# Mutations in a minibinder against a barstar family protein

The target is a barstar family protein from Actinomycetota.

Target sequence: MSAGTPPGAPRPPDLTAPAPRGWESVHFAERAPDAEALGAAGVRVAALDAAAIGSKQELMAALSEALEFPDYFGGNWDALDECLRDLGSWHEQRGHAVVIEHGEELWRREPELAGMLVRSWIDAGAAWAEKGVPFHLVFVR

Starting binder sequence: QSLLELFIDFLKSKAKDLDEKDLEDFLKGFKSVTKDDDDDPDKFLDYAIEFASKNSDNGMELAEYILEFFKLFPKFF

Here is the predicted structure of the unmutated complex.
């Protein structure tokens, strides 16, 4: 059959590739990505459940645990910005991804937290894009 | 056509019931933040995400549209 798939439908992002720019490092998906396949490609995947996050403190704690921030992590936006740019022992990994499950609940309950996270991720993502390292945030609906 | 005008047209095409007052507030706030540099994509992105974060009913949807717009119009960046 000669009927090719029309262009224009969004394709799932390739999380094994570096984002070209920081704002391309944030994604919205209907389903969580295949963490095992990503791990096999050298992309470390950490999942957070936004249904369990109702405050800035809880968001910071979840990110710190998922990304293994150092014990002196201050739990504030400046500290997050610094830690997202330097993921320490992750230098042995080819890339990084954080998956926020039930992401719509975070945006509904704590929209300012969600927005600040996106802005922080985009800023750090620009640095990783310069290095050619996959660095992705995925909000799963 | 400016980046801002393209974005407003894009939003209107995606969210038909978008409140005209909200669009006016977006435009006024953006011009206040950018002054004479309303084509600066970094300032536009920062402001647009902040706008989405203050709309609890549609924040995630707006953020998704903002980032989709940037993917469709990379020429401005």
């Amino acid at each position: 059959m000669s009927a090719g798939t029309p262009p224009g439908a969004p394709r799932p992002p390739d999380l094994t590739a570096p984002a070209p720019r920081g704002w391309e490092s944030v994604h919205f998906a209907e389903r969580a990505p295949d963490a095992e396949a990503l791990g096999a490609a050298g992309v470390r995947v950490a999942a957070l459940d936004a249904a369990a996050i109702g405050s800035k403190q809880e968001l910071m704690a979840a990110l710190s645990e998922a990304l293994e921030f150092p014990d002196y992590f201050g739990g504030n936006w400046d500290a997050l910005d610094e830690c997202l740019r330097d993921l320490g022992s992750w230098h042995e990994q080819r890339g990084h991804a954080v998956v926020i499950e039930h992401g719509e609940e975070l945006w509904r309950r704590e929209p300012e937290l969600a927005g600040m996270l996106v802005r922080s991720w985009i800023d750090a993502g620009a640095a990783w894009a310069e290095k050619g390292v996959p660095f992705h945030l995925v909000f799963v609906r | 056509q400016s980046l801002l005008e393209l974005f407003i047209d894009f939003l209107k095409s995606k969210a038909k019931d978008l409140d005209e007052k909200d669009l006016e507030d977006f435009l006024k706030g953006f011009k206040s933040v950018t002054k004479d540099d309303d084509d600066d994509p970094d300032k536009f992105l920062d402001y647009a995400i902040e706008f989405a974060s203050k709309n609890s009913d549609n924040g995630m949807e707006l953020a998704e549209y903002i980032l989709e717009f940037f993917k469709l119009f990379p020429k401005f960046f």

All structures and binding outcomes described here come from computation, and none from measurement.

1. The first candidate changes F to I at position 70, in the binder's fourth helix, where the phenyl ring rests against the target's loop residue W23. The predicted effect is neutral, so the starting design remains the parent, the best design so far, on which the next mutation is made. I70 also lies against W23, which suggests that this contact does not require an aromatic partner.

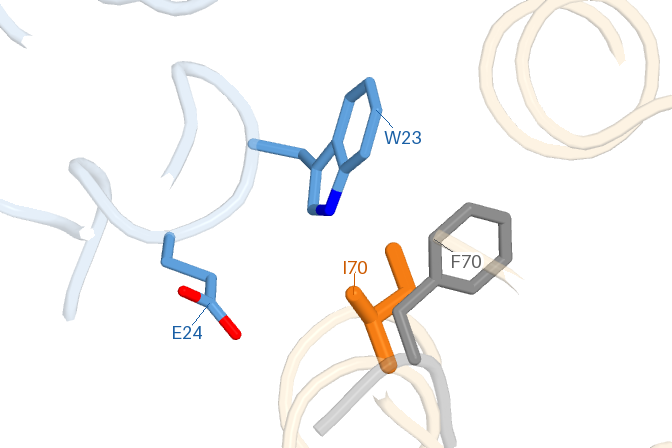
F to I at binder position 70 beside target W23 and E24, with the old side chain in gray, the new one in orange and target residues in blue. Dashes in these pictures mark polar contacts in a single prediction; the text counts only contacts that most of the models share.

2. In the binder's third helix, S changes to A at position 53. The serine only grazes target W107, P111, E112 and G115. The mutation is predicted to be tolerated, without gain, and the parent stays. The alanine methyl settles against P111, and the lost hydroxyl appears to have contributed little.

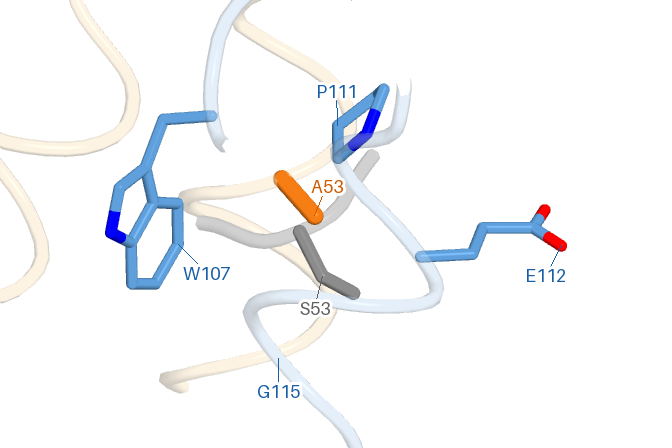
S to A at binder position 53, with target W107, P111, E112 and G115.

3. This candidate changes E to W at position 50, a third-helix site with no lasting target contact. The calculation finds little difference, and the mutation is not kept. The tryptophan finds no steady partner either, so its large surface seems to go unused. Binder K54 gains a salt bridge to target E112, without evident benefit.

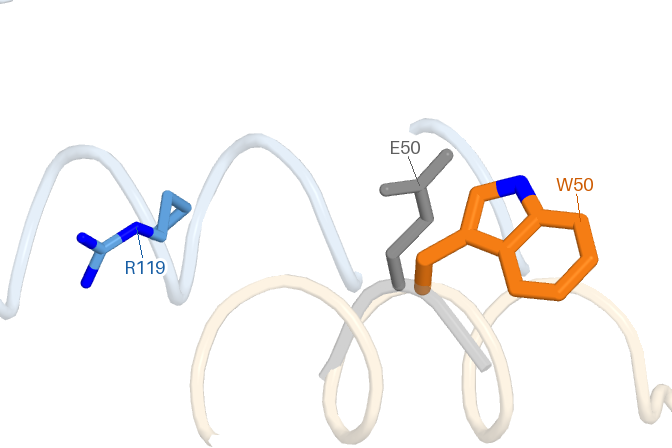
E to W at binder position 50, with target R119.

4. The mutation S to L at position 53 replaces the serine that brushes the target's helical patch from W107 to G115. Its predicted effect is negative, and the parent is retained. Leucine presses against target W107, P111 and G115. Since alanine is accepted here, the likely problem is crowding: more contact need not mean a better fit.

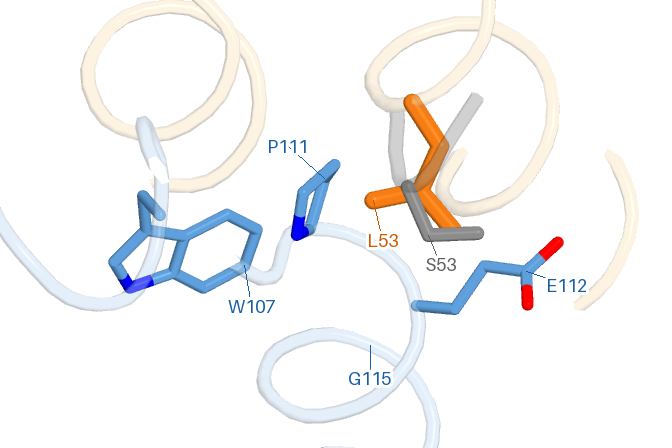
S to L at binder position 53, with target W107, P111, E112 and G115.

5. A change from F to E at position 70 puts a charged side chain where the ring meets target W23. The calculation favors it, and this candidate becomes the parent. E70 still lies against W23 and adds a salt bridge to target R21, although it comes near the like charge of target E24. Glutamate probably suits the site because its methylenes can cover the indole while its carboxylate reaches the arginine. Elsewhere, binder D42 now touches and hydrogen bonds to W23, and binder E50 meets target R119, while some nonpolar contacts with target I122, G115 and F28 lapse.

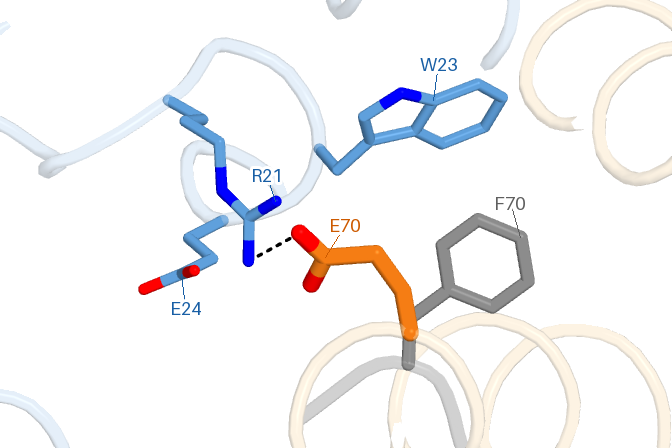
F to E at binder position 70, with target R21, W23 and E24.

6. The next candidate changes L to F at position 45, where the third-helix leucine leans on target W23. This is predicted to be severely damaging, and it is discarded. F45 touches both W23 and target I122, but binder D42 loses its hydrogen bond to W23, and binder D46 and E50 no longer lie against target R119. The rigid, larger ring may unsettle the seating of the helix.

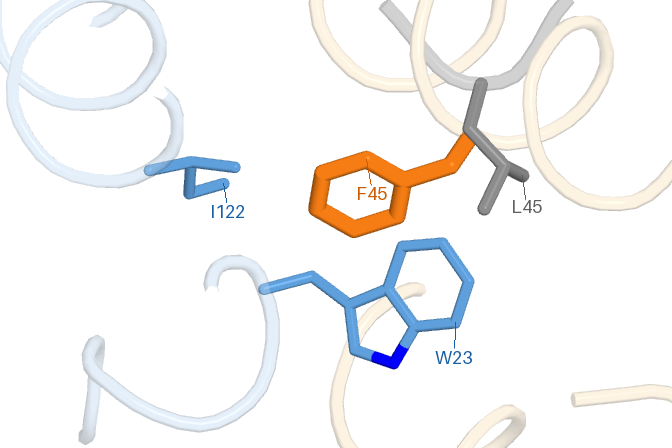
L to F at binder position 45, with target W23 and I122.

7. Early in the fourth helix, G changes to P at position 59. The glycine makes only slight contact with target W107. The calculation strongly disfavors the mutation, leaving the parent in place. Proline fits against target W107 and P111, while binder D42 parts from target W23 and binder E50 from target R119. Its ring may add bulk or backbone constraint that this close approach cannot absorb.

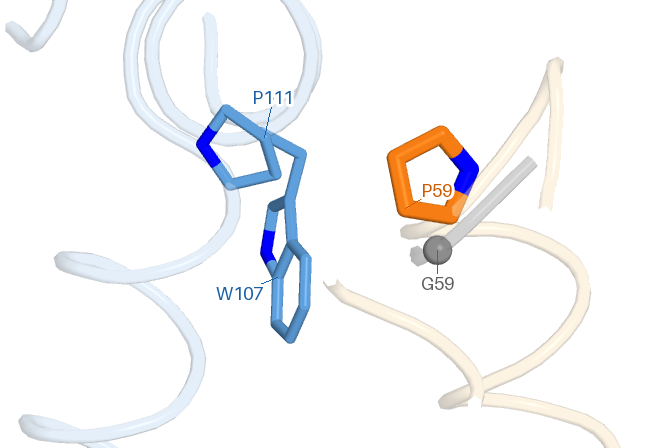
G to P at binder position 59, with target W107 and P111.

8. The leucine against target W23 is shortened by a change from L to V at position 45. The predicted effect is strongly negative, so L45 stays. Valine fails to reach W23 and only skims target I122, and binder D42 also leaves W23. With both a larger and a smaller replacement faring poorly, the site appears to need leucine's particular reach and shape.

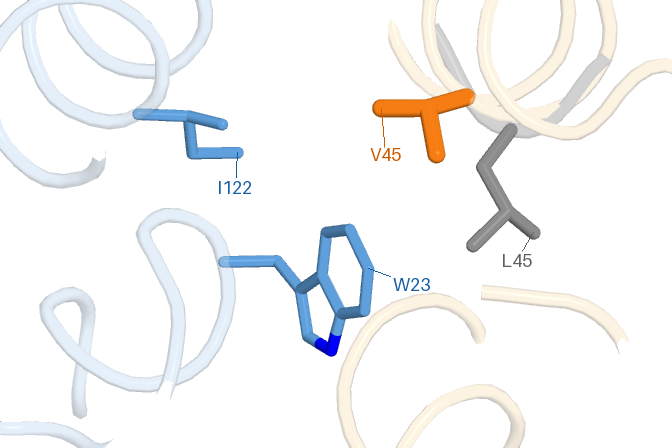
L to V at binder position 45, with target W23 and I122.

9. A change from D to E at position 42 lengthens the third-helix residue that touches and hydrogen bonds to target W23. It is heavily disfavored by the calculation and is dropped. E42 trades W23 for a salt bridge with target R119, near the like charge of target D123, and binder D46 and E50 lose their packing against that arginine. The extra methylene seems to redirect the carboxylate into competition with its neighbors.

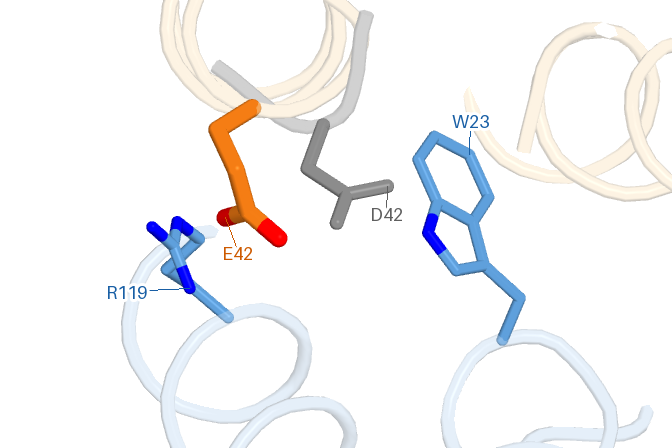
D to E at binder position 42, with target W23 and R119.

10. The change from E to W at position 50 is now made in a parent where the glutamate lies along target R119 and forms a salt bridge with it. Here it is predicted to be very damaging, and E50 is kept. Tryptophan again has no steady partner, and the contacts of binder D42 with target W23 and binder D46 with R119 also disappear. The contrast with candidate 3 probably arises because the mutation now removes a working charge pair.

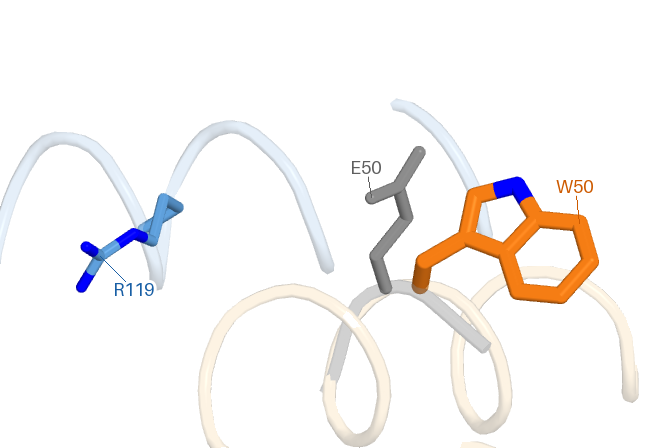
E to W at binder position 50, with target R119.

11. In the fourth helix, L changes to M at position 67, where leucine contacts target W23 and the strand residue V26. The predicted effect is negative by a wide margin, and the parent stands. Methionine keeps W23 but exchanges V26 for target F28 and I122, while binder D42 leaves W23. A branched side chain may fill this nonpolar space better than a longer, flexible one.

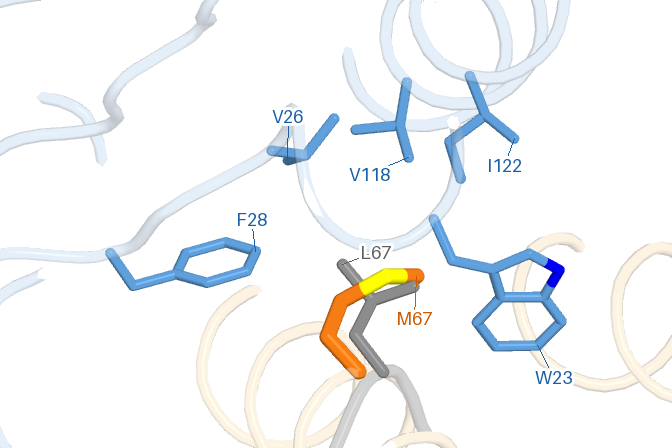
L to M at binder position 67, with target W23, V26, F28, V118 and I122.

12. This candidate changes E to I at position 64, a fourth-helix residue that rests on target F28 and forms a salt bridge with target R141. The calculation strongly disfavors it, and it is set aside. Isoleucine touches both residues but cannot pair with the charge. Binder E61 takes up a salt bridge to R141, evidently an inadequate substitute. The site seems to call for both a carbon stem and an acidic tip.

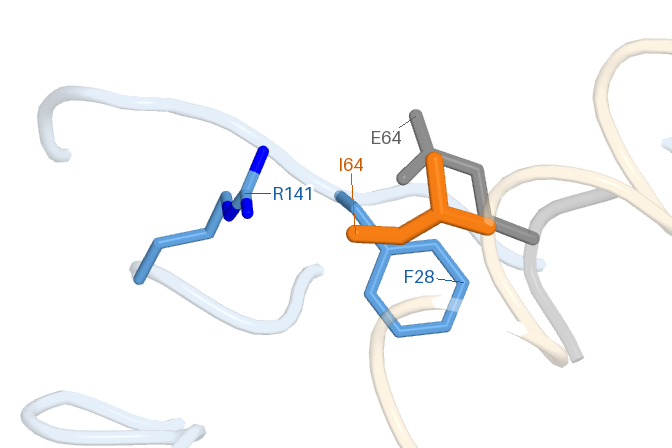
E to I at binder position 64, with target F28 and R141.

13. The mutation E to M at position 61 removes a fourth-helix carboxylate lying near the like charge of target E104. A large negative effect is predicted, so the parent is unchanged. Methionine makes no stable target contact, and the binder loses the D42 hydrogen bond to target W23 and some packing on target R119. The local contacts do not explain this result, since relieving a repulsion would be expected to help.

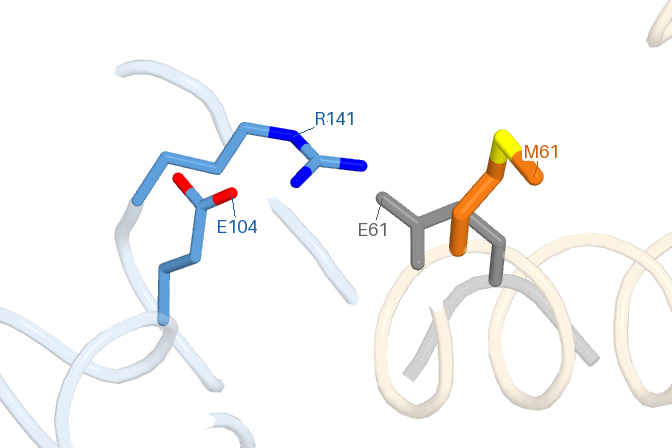
E to M at binder position 61, with target E104 and R141.

14. Another candidate changes S to I at position 53, where serine lightly touches target W107, P111, E112 and G115. It is disfavored by the calculation and is not carried forward. Isoleucine bears on P111, E112 and G115, and binder D42 switches from target W23 to a salt bridge with target R119. As with leucine, the side chain is probably too bulky for the gap.

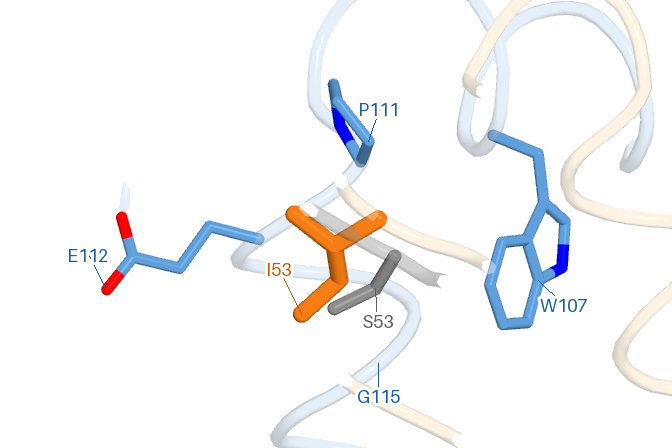
S to I at binder position 53, with target W107, P111, E112 and G115.

15. At the binder's C-terminus, F changes to Y at position 77, a loop residue with a backbone hydrogen bond to target R21. The mutation is predicted to be highly damaging and is left behind. Tyrosine holds no steady contact, the binder shifts on the target, and binder D42 and I49 lose target W23 and R119, respectively. Why one added hydroxyl should move the binder is unclear from the contacts.

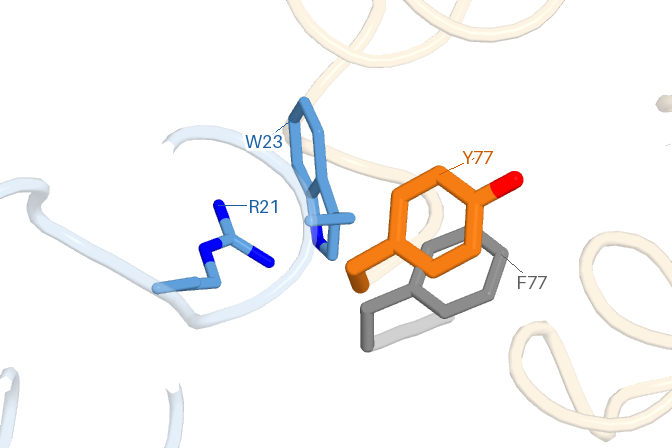
F to Y at binder position 77, with target R21 and W23.

16. A change from K to R at position 54 preserves the charge of a third-helix residue lying against target E112. The predicted effect is sharply negative, and lysine is retained. Arginine finds no lasting partner, while binder D42 loses target W23 and binder E50 comes off target R119. The broad guanidinium group may fit less readily here than lysine's slender chain.

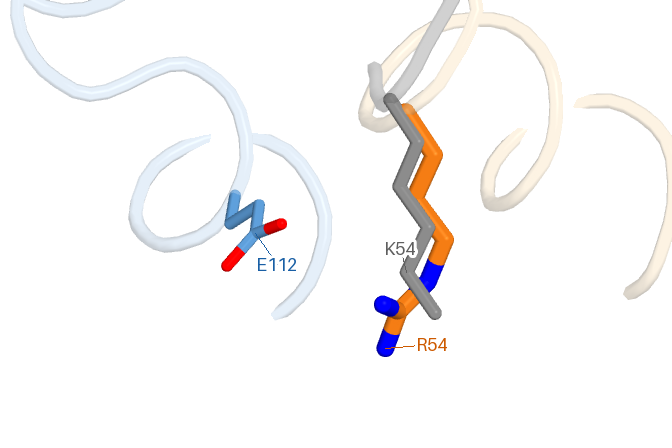
K to R at binder position 54, with target E112.

17. Late in the fourth helix, P changes to S at position 74, where proline only grazes target R21. This is predicted to be advantageous, and the candidate becomes the parent, carrying both E70 and S74. Serine touches R21 just as lightly, but binder E70 is no longer close to the like charge of target E24. Removing proline may relax the helix end and let E70 sit better, though no new contact accounts for the gain.

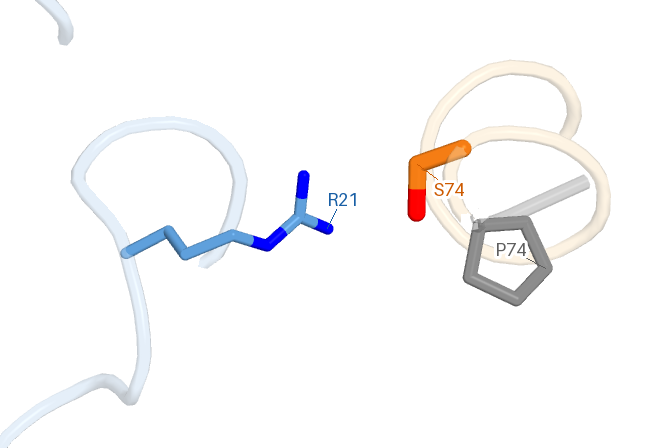
P to S at binder position 74, with target R21.

18. This candidate changes E to M at position 70, replacing the glutamate that lies on target W23 and pairs with target R21. The calculation disfavors it, so the parent stays. Methionine keeps the W23 contact but cannot form the salt bridge, and binder D42 and D46 lose their packing on W23 and target R119, respectively. Phenylalanine, isoleucine and methionine all reach W23, so glutamate's advantage probably lies in its charge.

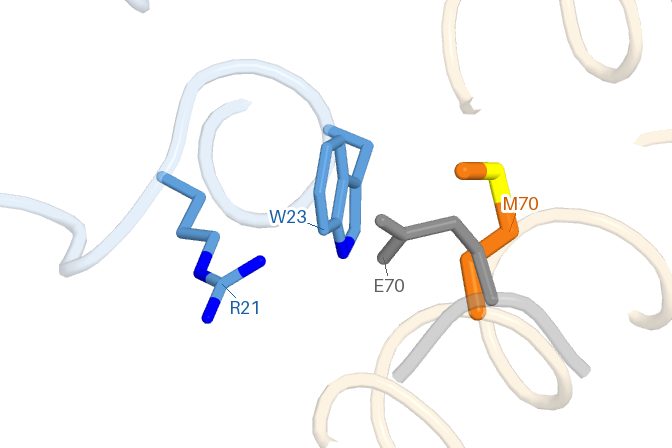
E to M at binder position 70, with target R21 and W23.

The best design overall is candidate 17, which combines F to E at position 70 with P to S at position 74. It is predicted to bind far better than the starting design, and its interface is modelled with confidence.

Final binder sequence: QSLLELFIDFLKSKAKDLDEKDLEDFLKGFKSVTKDDDDDPDKFLDYAIEFASKNSDNGMELAEYILEFEKLFSKFF

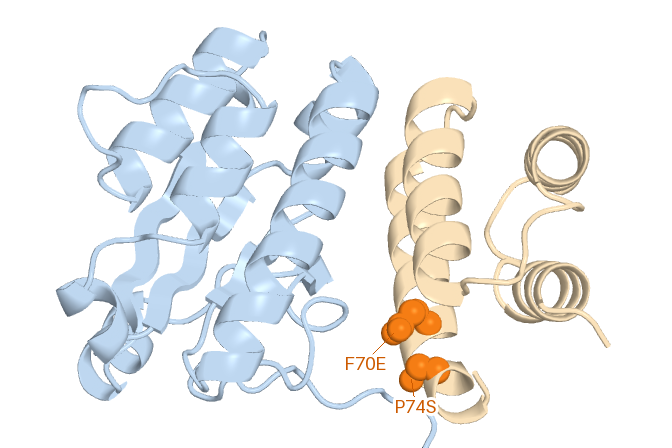
The final complex, with the target in pale blue, the binder in pale orange and the side chains that differ from the start as orange spheres.

For this target, the predictions favor a closely fitted nonpolar center bordered by acidic side chains. Target W23 is the hub, met by binder D42, L45, I49, L67 and E70. Leucine is preferred to the alternatives tried at 45 and 67, and the short aspartate at 42. Its hydrogen bond to W23 vanishes in every disfavored candidate from the sixth onward, which may reflect a shared change in seating rather than separate local causes. Binder M60 and A63, neither of them varied, cover target W107, with M60 also reaching F28.

Around this center, the predictions favor carboxylates facing the target's arginines: binder E70 for R21, D46 and E50 for R119, and E64 for R141. They also favor small residues at binder positions 53 and 59, serine over proline at 74, and keeping K54, E61 and F77, although the reasons for these last preferences are less clear. They weigh against adding bulk near target W107 and P111, trading a paired acid for a nonpolar residue, and assuming that a chemically conservative mutation will be harmless.